The binder covered a surface of an IS3 family transposase from the Terrabacteria group that spanned a helix near the N-terminus, strands bearing aromatic side chains, and neighboring loops.

Target sequence: MKEMEIQWEIRKKWRYFGKKGSKVFPNLVNREFKERKENEVLVTDITYIPFQNRFYYLSVIQDLYNNEIVSWNLSDRNNMKLVLDTVEDLNKKRNVHGTILHSDQGFQYTSKKYNKRLNKYGIKGSHSRKGNCLDNACVESFFSHFKTEMLYQTDCKTEEELIQAIETFMYEYNYKRFQKRLNHPCSS

Starting sequence of the three-helix, 68-residue minibinder: DREMLIRLITLSKKLLSFFAKGEATEKMAFEGLEELVENYREAVGGEEAERTVRIMREIFRKTIKALQ

In silico complex, binder last:
């Protein structure tokens, strides 16, 4: 019966909760990022933002060439619309025909509707392999900086204030990234 | 569908991490779980999805209780 198999799978993987919680990232990314071109490989992911006793969900698309955040959206729902809107915004801002858009294997990113939208724009979808964290290291680093430098430091009272604070952070982050790329490429 | 189950587990553990760190209330953690469950239900469907959702809710609730 599949119920017992389901319980076994859940309990087996649940065992690691609360043990060593930190994810160890490989320290191997330096030179590959220096050799890429703009709009060649982008990464997308969603992070959870606790705000006023609820979760908001921030979807971003990052260009691995210079770690620029090209597109983002905030929603109170973790659904297909969130990721589709983020890709639509990307398509409005960039020539993405032939671009690789990399993601994990999240529910939204593996859906037929999402992949159809990517094909419509000429975007080549890519997914992380199981256990391979290398491809997502830059976006995870971005989320860490975002949370510690913006979310923790800001006293927003409304969703509108949160959106404005995110807009300001994205602008300052991208400007600082542009300055650093001229002299100090992205590395961990 | 095993892959979808693994995703549900992984994302649910992320919610528990927020709760364990004091970054989310119990209410927030359960609301986050319901978003994940709905995504899972849409991806898998049928009675297999409903069995999985029931089991996940039970284990999640017990874990929240144990963390308090």
């Amino acid at each position: 019966m599949k119920e017992m198999e389901i319980q076994w799978e859940i309990r087996k993987k649940w065992r690691y909760f609360g043990k060593k919680g930190s994810k160890v990232f490989p320290n191997l990314v330096n030179r590959e990022f220096k050799e890429r071109k703009e709009n060649e490989v982008l990464v997308t992911d969603i992070t959870y933002i606790p705000f006023q006793n609820r979760f908001y969900y921030l979807s971003v698309i990052q260009d691995l060439y210079n770690n620029e955040i090209v597109s983002w959206n905030l929603s109170d729902r973790n659904n297909m619309k969130l990721v589709l809107d983020t890709v639509e915004d990307l398509n409005k801002k960039r020539n993405v025909h032939g671009t690789i858009l990399h993601s994990d294997q999240g529910f939204q990113y593996t859906s037929k509707k999402y992949n159809k939208r990517l094909n419509k724009y000429g975007i080549k979808g890519s997914h992380s392999r199981k256990g391979n964290c290398l491809d997502n290291a830059c976006v995870e680093s971005f989320f860490s900086h975002f949370k510690t430098e913006m979310l923790y430091q800001t006293d927003c009272k409304t969703e509108e204030e949160l959106i404005q604070a995110i807009e300001t952070f994205m602008y300052e982050y991208n400007y600082k990234r542009f300055q650093k790329r001229l002299n100090h490429p992205c590395s961990s | 569908d095993r892959e979808m189950l693994i995703r549900l587990i992984t994302l649910s553990k992320k919610l528990l991490s927020f709760f364990a760190k004091g970054e989310a209330t119990e209410k927030m953690a359960f609301e986050g779980l319901e978003e994940l469950v709905e995504n899972y239900r849409e991806a898998v469907g049928g009675e297999e999805a409903e069995r999985t959702v029931r089991i996940m809710r039970e284990i999640f609730r017990k874990t929240i209780k144990a963390l308090q």

All structures and effects on binding described here were computed, not measured. Each trial mutated the parent sequence, the best design up to that point.

Trial 1 combined Leu8→Ile and Lys13→Met in the binder's first helix. Leu8 had grazed target Phe107, while Lys13 had lain against target Trp14 and Phe17 and hydrogen-bonded to the backbone of the target's own Lys13. Against the parent sequence, the computed outcome was flat for binding. Ile8 packed on Phe107, and Met13 on target Lys13 and Trp14; the added packing may have offset the lost hydrogen bond.

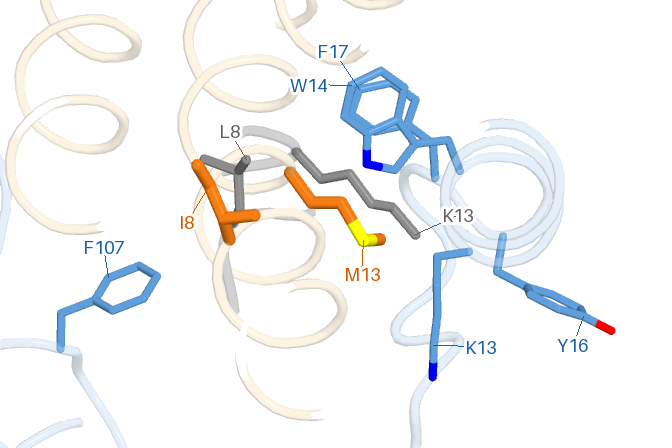
Leu8→Ile and Lys13→Met near target Lys13, Trp14, Phe17 and Phe107, with old side chains gray, new ones orange and target residues blue. Each close-up shows one of several predicted models, with close polar atoms joined by dashes; only those that persist from model to model count as bonds in the text.

Trial 2 paired Leu15→Met, in the first helix, with Tyr40→Phe, in the second. Leu15 had contacted target Tyr48 and Phe55, and Tyr40 target Phe107. Introducing the pair left predicted affinity essentially unchanged. Both replacements kept the same partners, suggesting that the tyrosine hydroxyl mattered little.

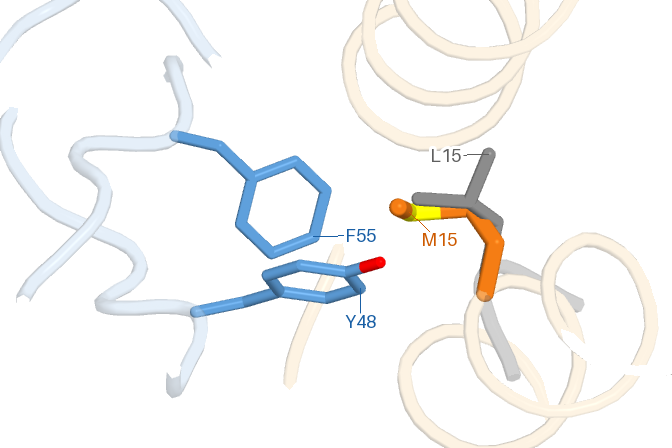
Leu15→Met beside target Tyr48 and Phe55.

Trial 3 isolated Leu8→Ile, at the fringe of target Phe107. With this variant, the binder was expected to bind about as before. Isoleucine made fuller contact with the ring, apparently too small a change to matter.

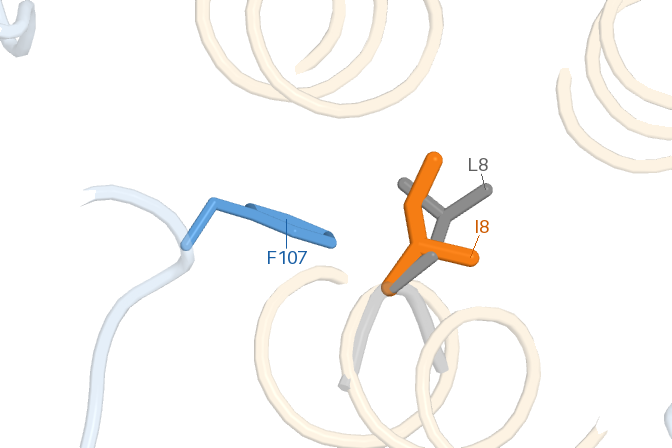
Leu8→Ile beside target Phe107.

Trial 4 made Phe18→Val in the first helix and Glu35→Asp in the second. Phe18 had rested on target Tyr48, Pro50 and Phe55; Glu35 had formed a salt bridge with target Arg77 and a hydrogen bond to the Asn78 backbone. The computed outcome was strongly negative for binding, and the pair was dropped. The binder could not be placed reliably. Valine was probably too small to cover the aromatic patch, although this trial could not separate the mutations.

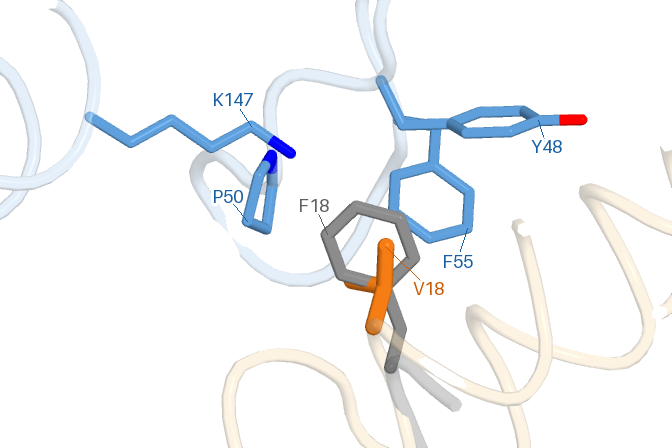
Phe18→Val near target Tyr48, Pro50 and Phe55.

Trial 5 brought Arg2→Glu to the start of the first helix and Glu31→Asp to the second. Arg2 had formed a salt bridge with target Glu9, and Glu31 had brushed target Asn53 and Arg54. Introducing them increased predicted affinity, and both entered the parent sequence. Glu2 now lay against target Lys13, while Asp31 had no lasting contact. An acid may have suited that lysine's positive charge, but neither mutation was tested alone.

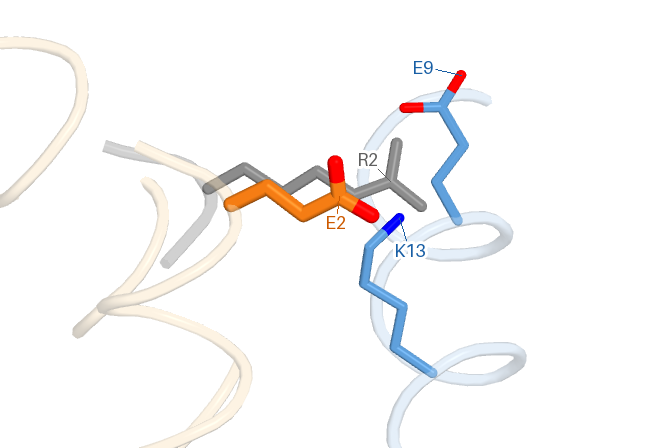
Arg2→Glu near target Glu9 and Lys13.

Trial 6 combined Ile9→Leu in the first helix with Met56→Glu in the third. Both original residues had touched target Trp14, and Ile9 also target Lys13. The variant was predicted to bind far more loosely and was discarded. The binder shifted, with Leu9 packing on target Arg11 and Glu56 forming a salt bridge to it. The ion pair seemingly could not replace the nonpolar cover withdrawn from the tryptophan.

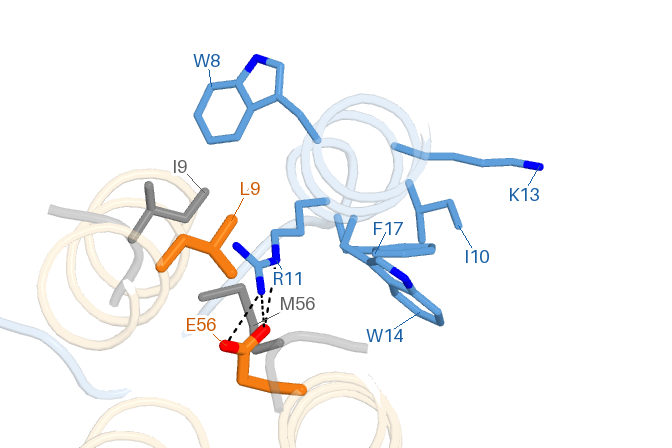
Ile9→Leu and Met56→Glu near target Arg11, Lys13 and Trp14.

Trial 7 made Ala43→Val, at a second-helix position without a consistent target contact. Relative to the parent sequence, computed binding stayed level. Valine reached target Phe107, but other binder residues already covered that ring, perhaps leaving little to gain.

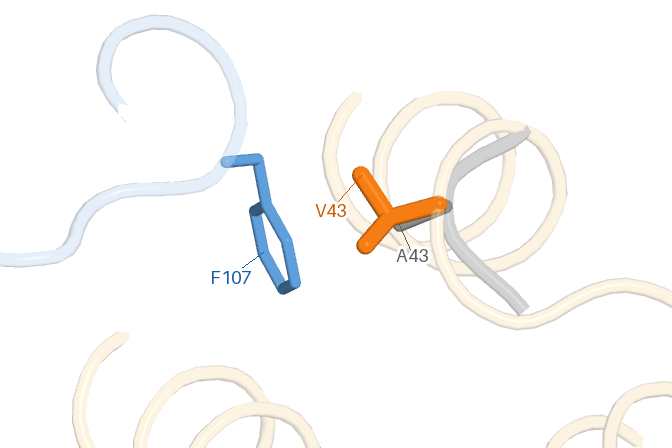
Ala43→Val beside target Phe107.

Trial 8 applied Glu35→Asp alone, shortening the acid that engaged target Arg77 and the Asn78 backbone. The mutation raised predicted affinity and was carried forward. Asp35 kept the salt bridge and hydrogen bond and also packed against Asn78. The shorter, less flexible side chain probably fitted this loop more snugly. The result also pointed to Phe18→Val as the cause of the loss in trial 4, though the parent sequence had since changed.

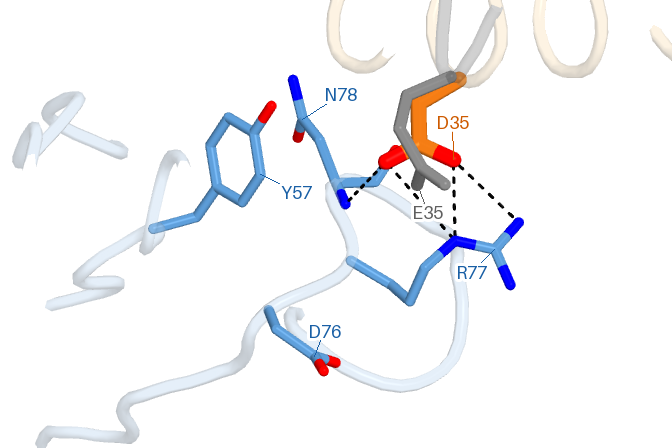
Glu35→Asp beside target Arg77 and Asn78.

Trial 9 paired Lys13→Ile with Val53→Ile in the third helix. Binder Lys13 had by then been packing on target Trp14 and Gly18 and hydrogen-bonding to the backbone at Trp14 and Phe17; Val53 had no regular target partner. This variant was expected to bind more loosely and was set aside. Ile13 retained only the Trp14 contact, and Ile53 gained none. Losing the hydrogen bonds without new packing at position 13 may have been costly, though an indirect effect of Ile53 remained possible.

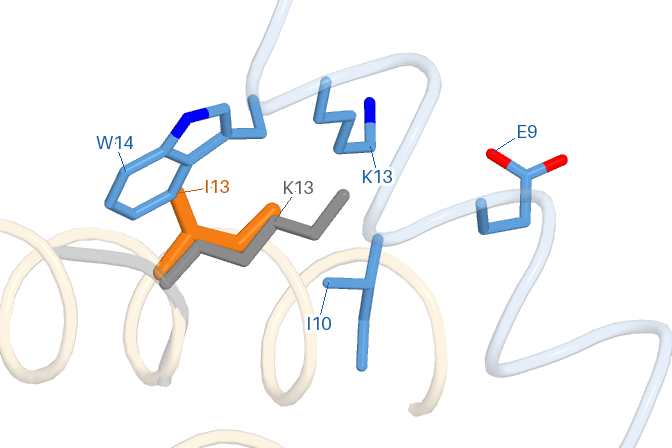
Lys13→Ile near target Ile10, Lys13 and Trp14, with the old binder superimposed on the new pose.

Trial 10 combined Glu2→Gln and Phe18→Asp. Glu2 had been forming a salt bridge with target Lys13, and Phe18 covering target Tyr48, Pro50 and Phe55. The computed effect on binding was sharply negative, and neither was kept. No dependable model of the complex emerged. A small charged group on a nonpolar patch was the likelier cause, although the salt bridge was removed too.

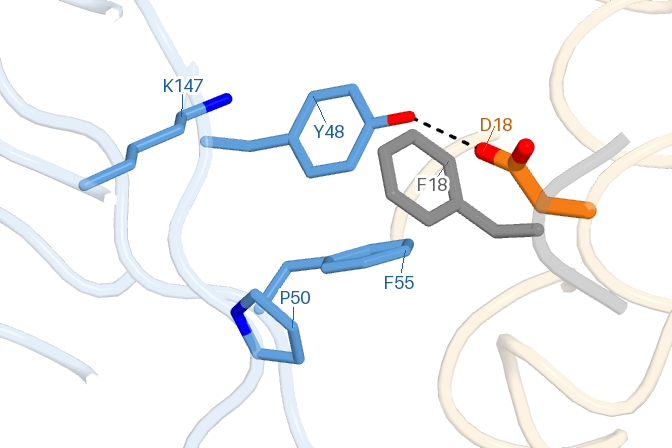
Phe18→Asp near target Tyr48, Pro50 and Phe55.

Trial 11 made Ile55→Val in the third helix, where isoleucine had touched target Ile6, Gln7 and Ile10. Introducing it hardly altered predicted affinity. Valine kept Gln7 and Ile10, implying that the contact with Ile6 was dispensable.

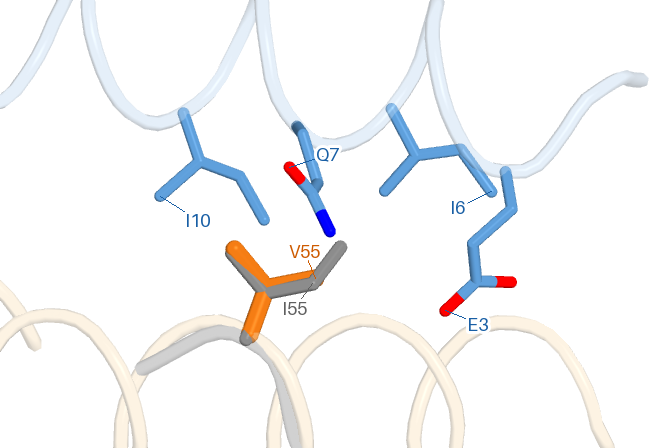
Ile55→Val near target Ile6, Gln7 and Ile10.

Trial 12 joined Lys13→Ile to Leu15→Pro. Binder Lys13 had engaged the target around Trp14, Phe17 and Gly18, and Leu15 had contacted target Tyr48 and Phe55. With both adopted, the binder was predicted to bind more tightly, and this became the parent sequence. In a shifted pose, Ile13 packed on target Lys13, Trp14 and Phe17, and Pro15 on Tyr48. Binder Leu11 reached target Gly106 and binder Asn39 hydrogen-bonded to target Gln108, while Glu2 lost its salt bridge. Proline lacks a backbone amide hydrogen and often bends a helix, so it may have reseated the binder and allowed Ile13 the broader packing missing in trial 9. Neither mutation could be credited alone.

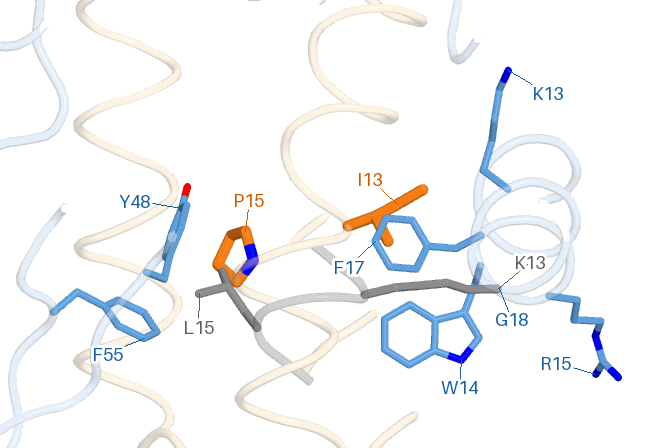
Lys13→Ile and Leu15→Pro near target Lys13, Trp14, Phe17, Tyr48 and Phe55.

Trial 13 made Met4→Asn in the first helix, where methionine had leaned on target Phe107. Compared with the parent sequence, the modelled outcome was neutral for binding. Asparagine still touched the ring, suggesting that this position did not require a long nonpolar chain.

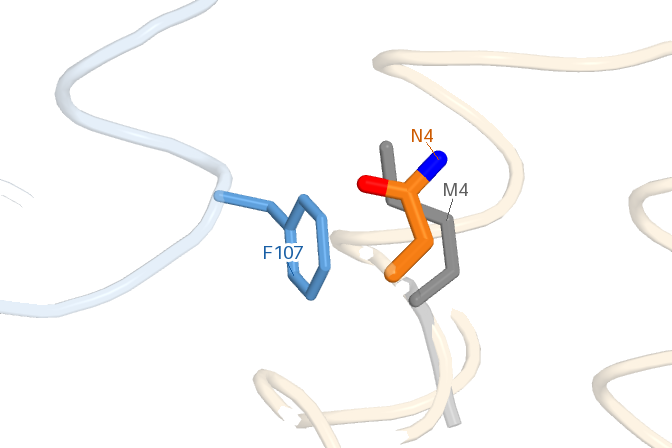
Met4→Asn beside target Phe107.

Trial 14 combined Ile6→Val in the first helix with Met28→Gln in the second. Binder Ile6 had no persistent target contact, whereas Met28 had packed against target Pro50, Asn53, Arg54 and Phe55. Introducing the pair greatly decreased predicted affinity, and it was rejected. Gln28 kept those neighbors and hydrogen-bonded to the Arg54 backbone, while Val6 skimmed target Glu9 and Lys130. The binder moved, however, breaking the hydrogen bonds from its Arg7 to the target Gln105 backbone and from its Asn39 to target Gln108, and bringing its Glu2 near the like-charged Glu9. A polar amide may have suited the Pro50 and Phe55 surface poorly, though Val6 could have contributed.

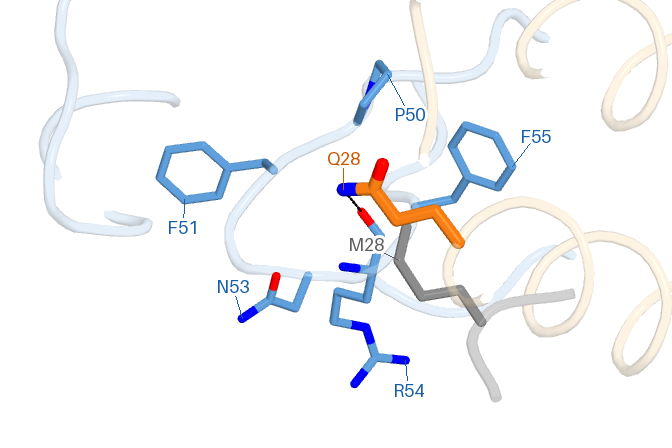
Met28→Gln near target Pro50, Asn53, Arg54 and Phe55.

Trial 15 paired Met4→Asn, beside target Phe107, with Glu34→Asp, at a second-helix position lacking a stable target partner. The variant was expected to bind much as the parent sequence did. Although the pose moved, Asn4 stayed on Phe107 and Asp34 found no partner, consistent with both positions being peripheral.

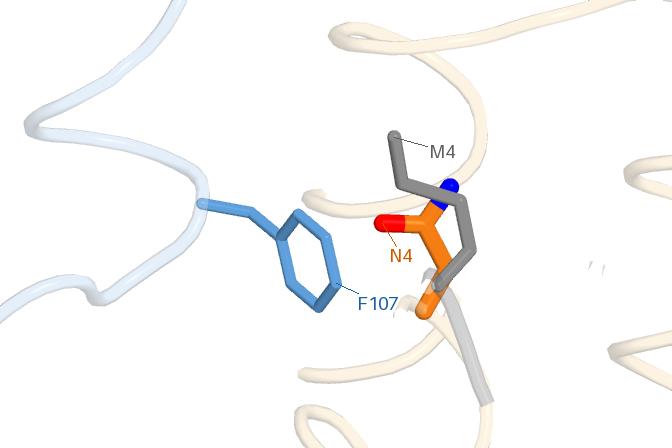
Met4→Asn shown with target Phe107.

Trial 16 made Phe18→Tyr, adding a hydroxyl to the ring that sat on target Tyr48, Pro50 and Phe55. Computed binding was about level with that of the parent sequence. In a shifted pose, Tyr18 kept Tyr48 and Phe55, lost Pro50 and hydrogen-bonded to target Lys147; binder Lys14 gained a salt bridge with target Asp45. Retaining the ring probably preserved what valine and aspartate could not, while the polar contacts brought no evident net gain.

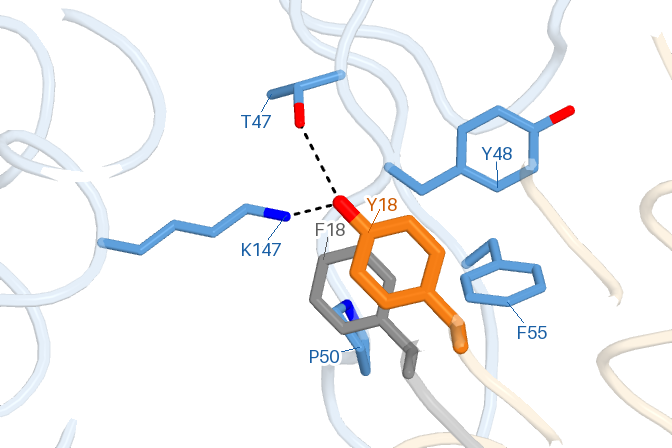
Phe18→Tyr near target Tyr48, Pro50, Phe55 and Lys147.

The best design was therefore that of trial 12, carrying Arg2→Glu, Lys13→Ile, Leu15→Pro, Glu31→Asp and Glu35→Asp. Its interface was modelled with confidence, and it was predicted to bind far better than the starting design.

Final sequence: DEEMLIRLITLSIKPLSFFAKGEATEKMAFDGLEDLVENYREAVGGEEAERTVRIMREIFRKTIKALQ

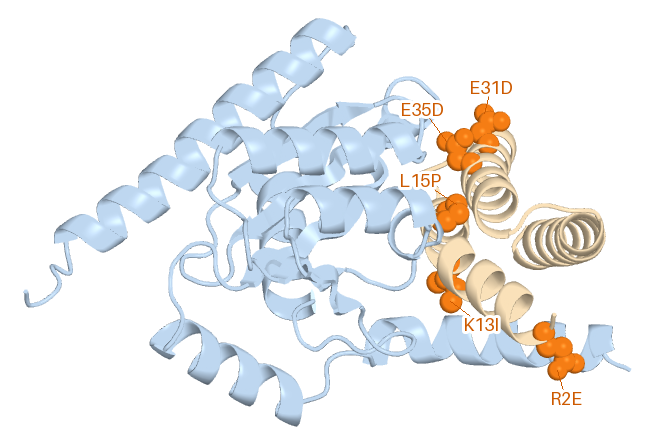
The final complex, with the target pale blue, the binder pale orange and side chains that differ from the start as orange spheres.

On the target's Tyr48, Pro50 and Phe55, the predictions favored an aromatic ring at binder position 18 and a nonpolar methionine at 28. At the target's Arg77 and Asn78, they favored aspartate over glutamate at 35, the only gain traced to a single mutation. Along the target's N-terminal helix they favored nonpolar packing, with Ile9 on target Ile6 and Ile10, and Ile13 on target Trp14 and Phe17, although Ile13 was beneficial only in company with Pro15. Binder Arg7 and Asn39 supplied hydrogen bonds to the loop and helix flanking target Phe107, but were never varied. The ring of Phe107 itself tolerated changes at binder positions 4, 8, 40 and 43 without rewarding extra contact.

The changes to avoid, each judged from paired mutations, were a small or charged residue at 18, a polar one at 28, and an acid at 56 together with leucine at 9. In these models, a new salt bridge or hydrogen bond did not rescue a variant that had given up nonpolar cover of the target's aromatic residues.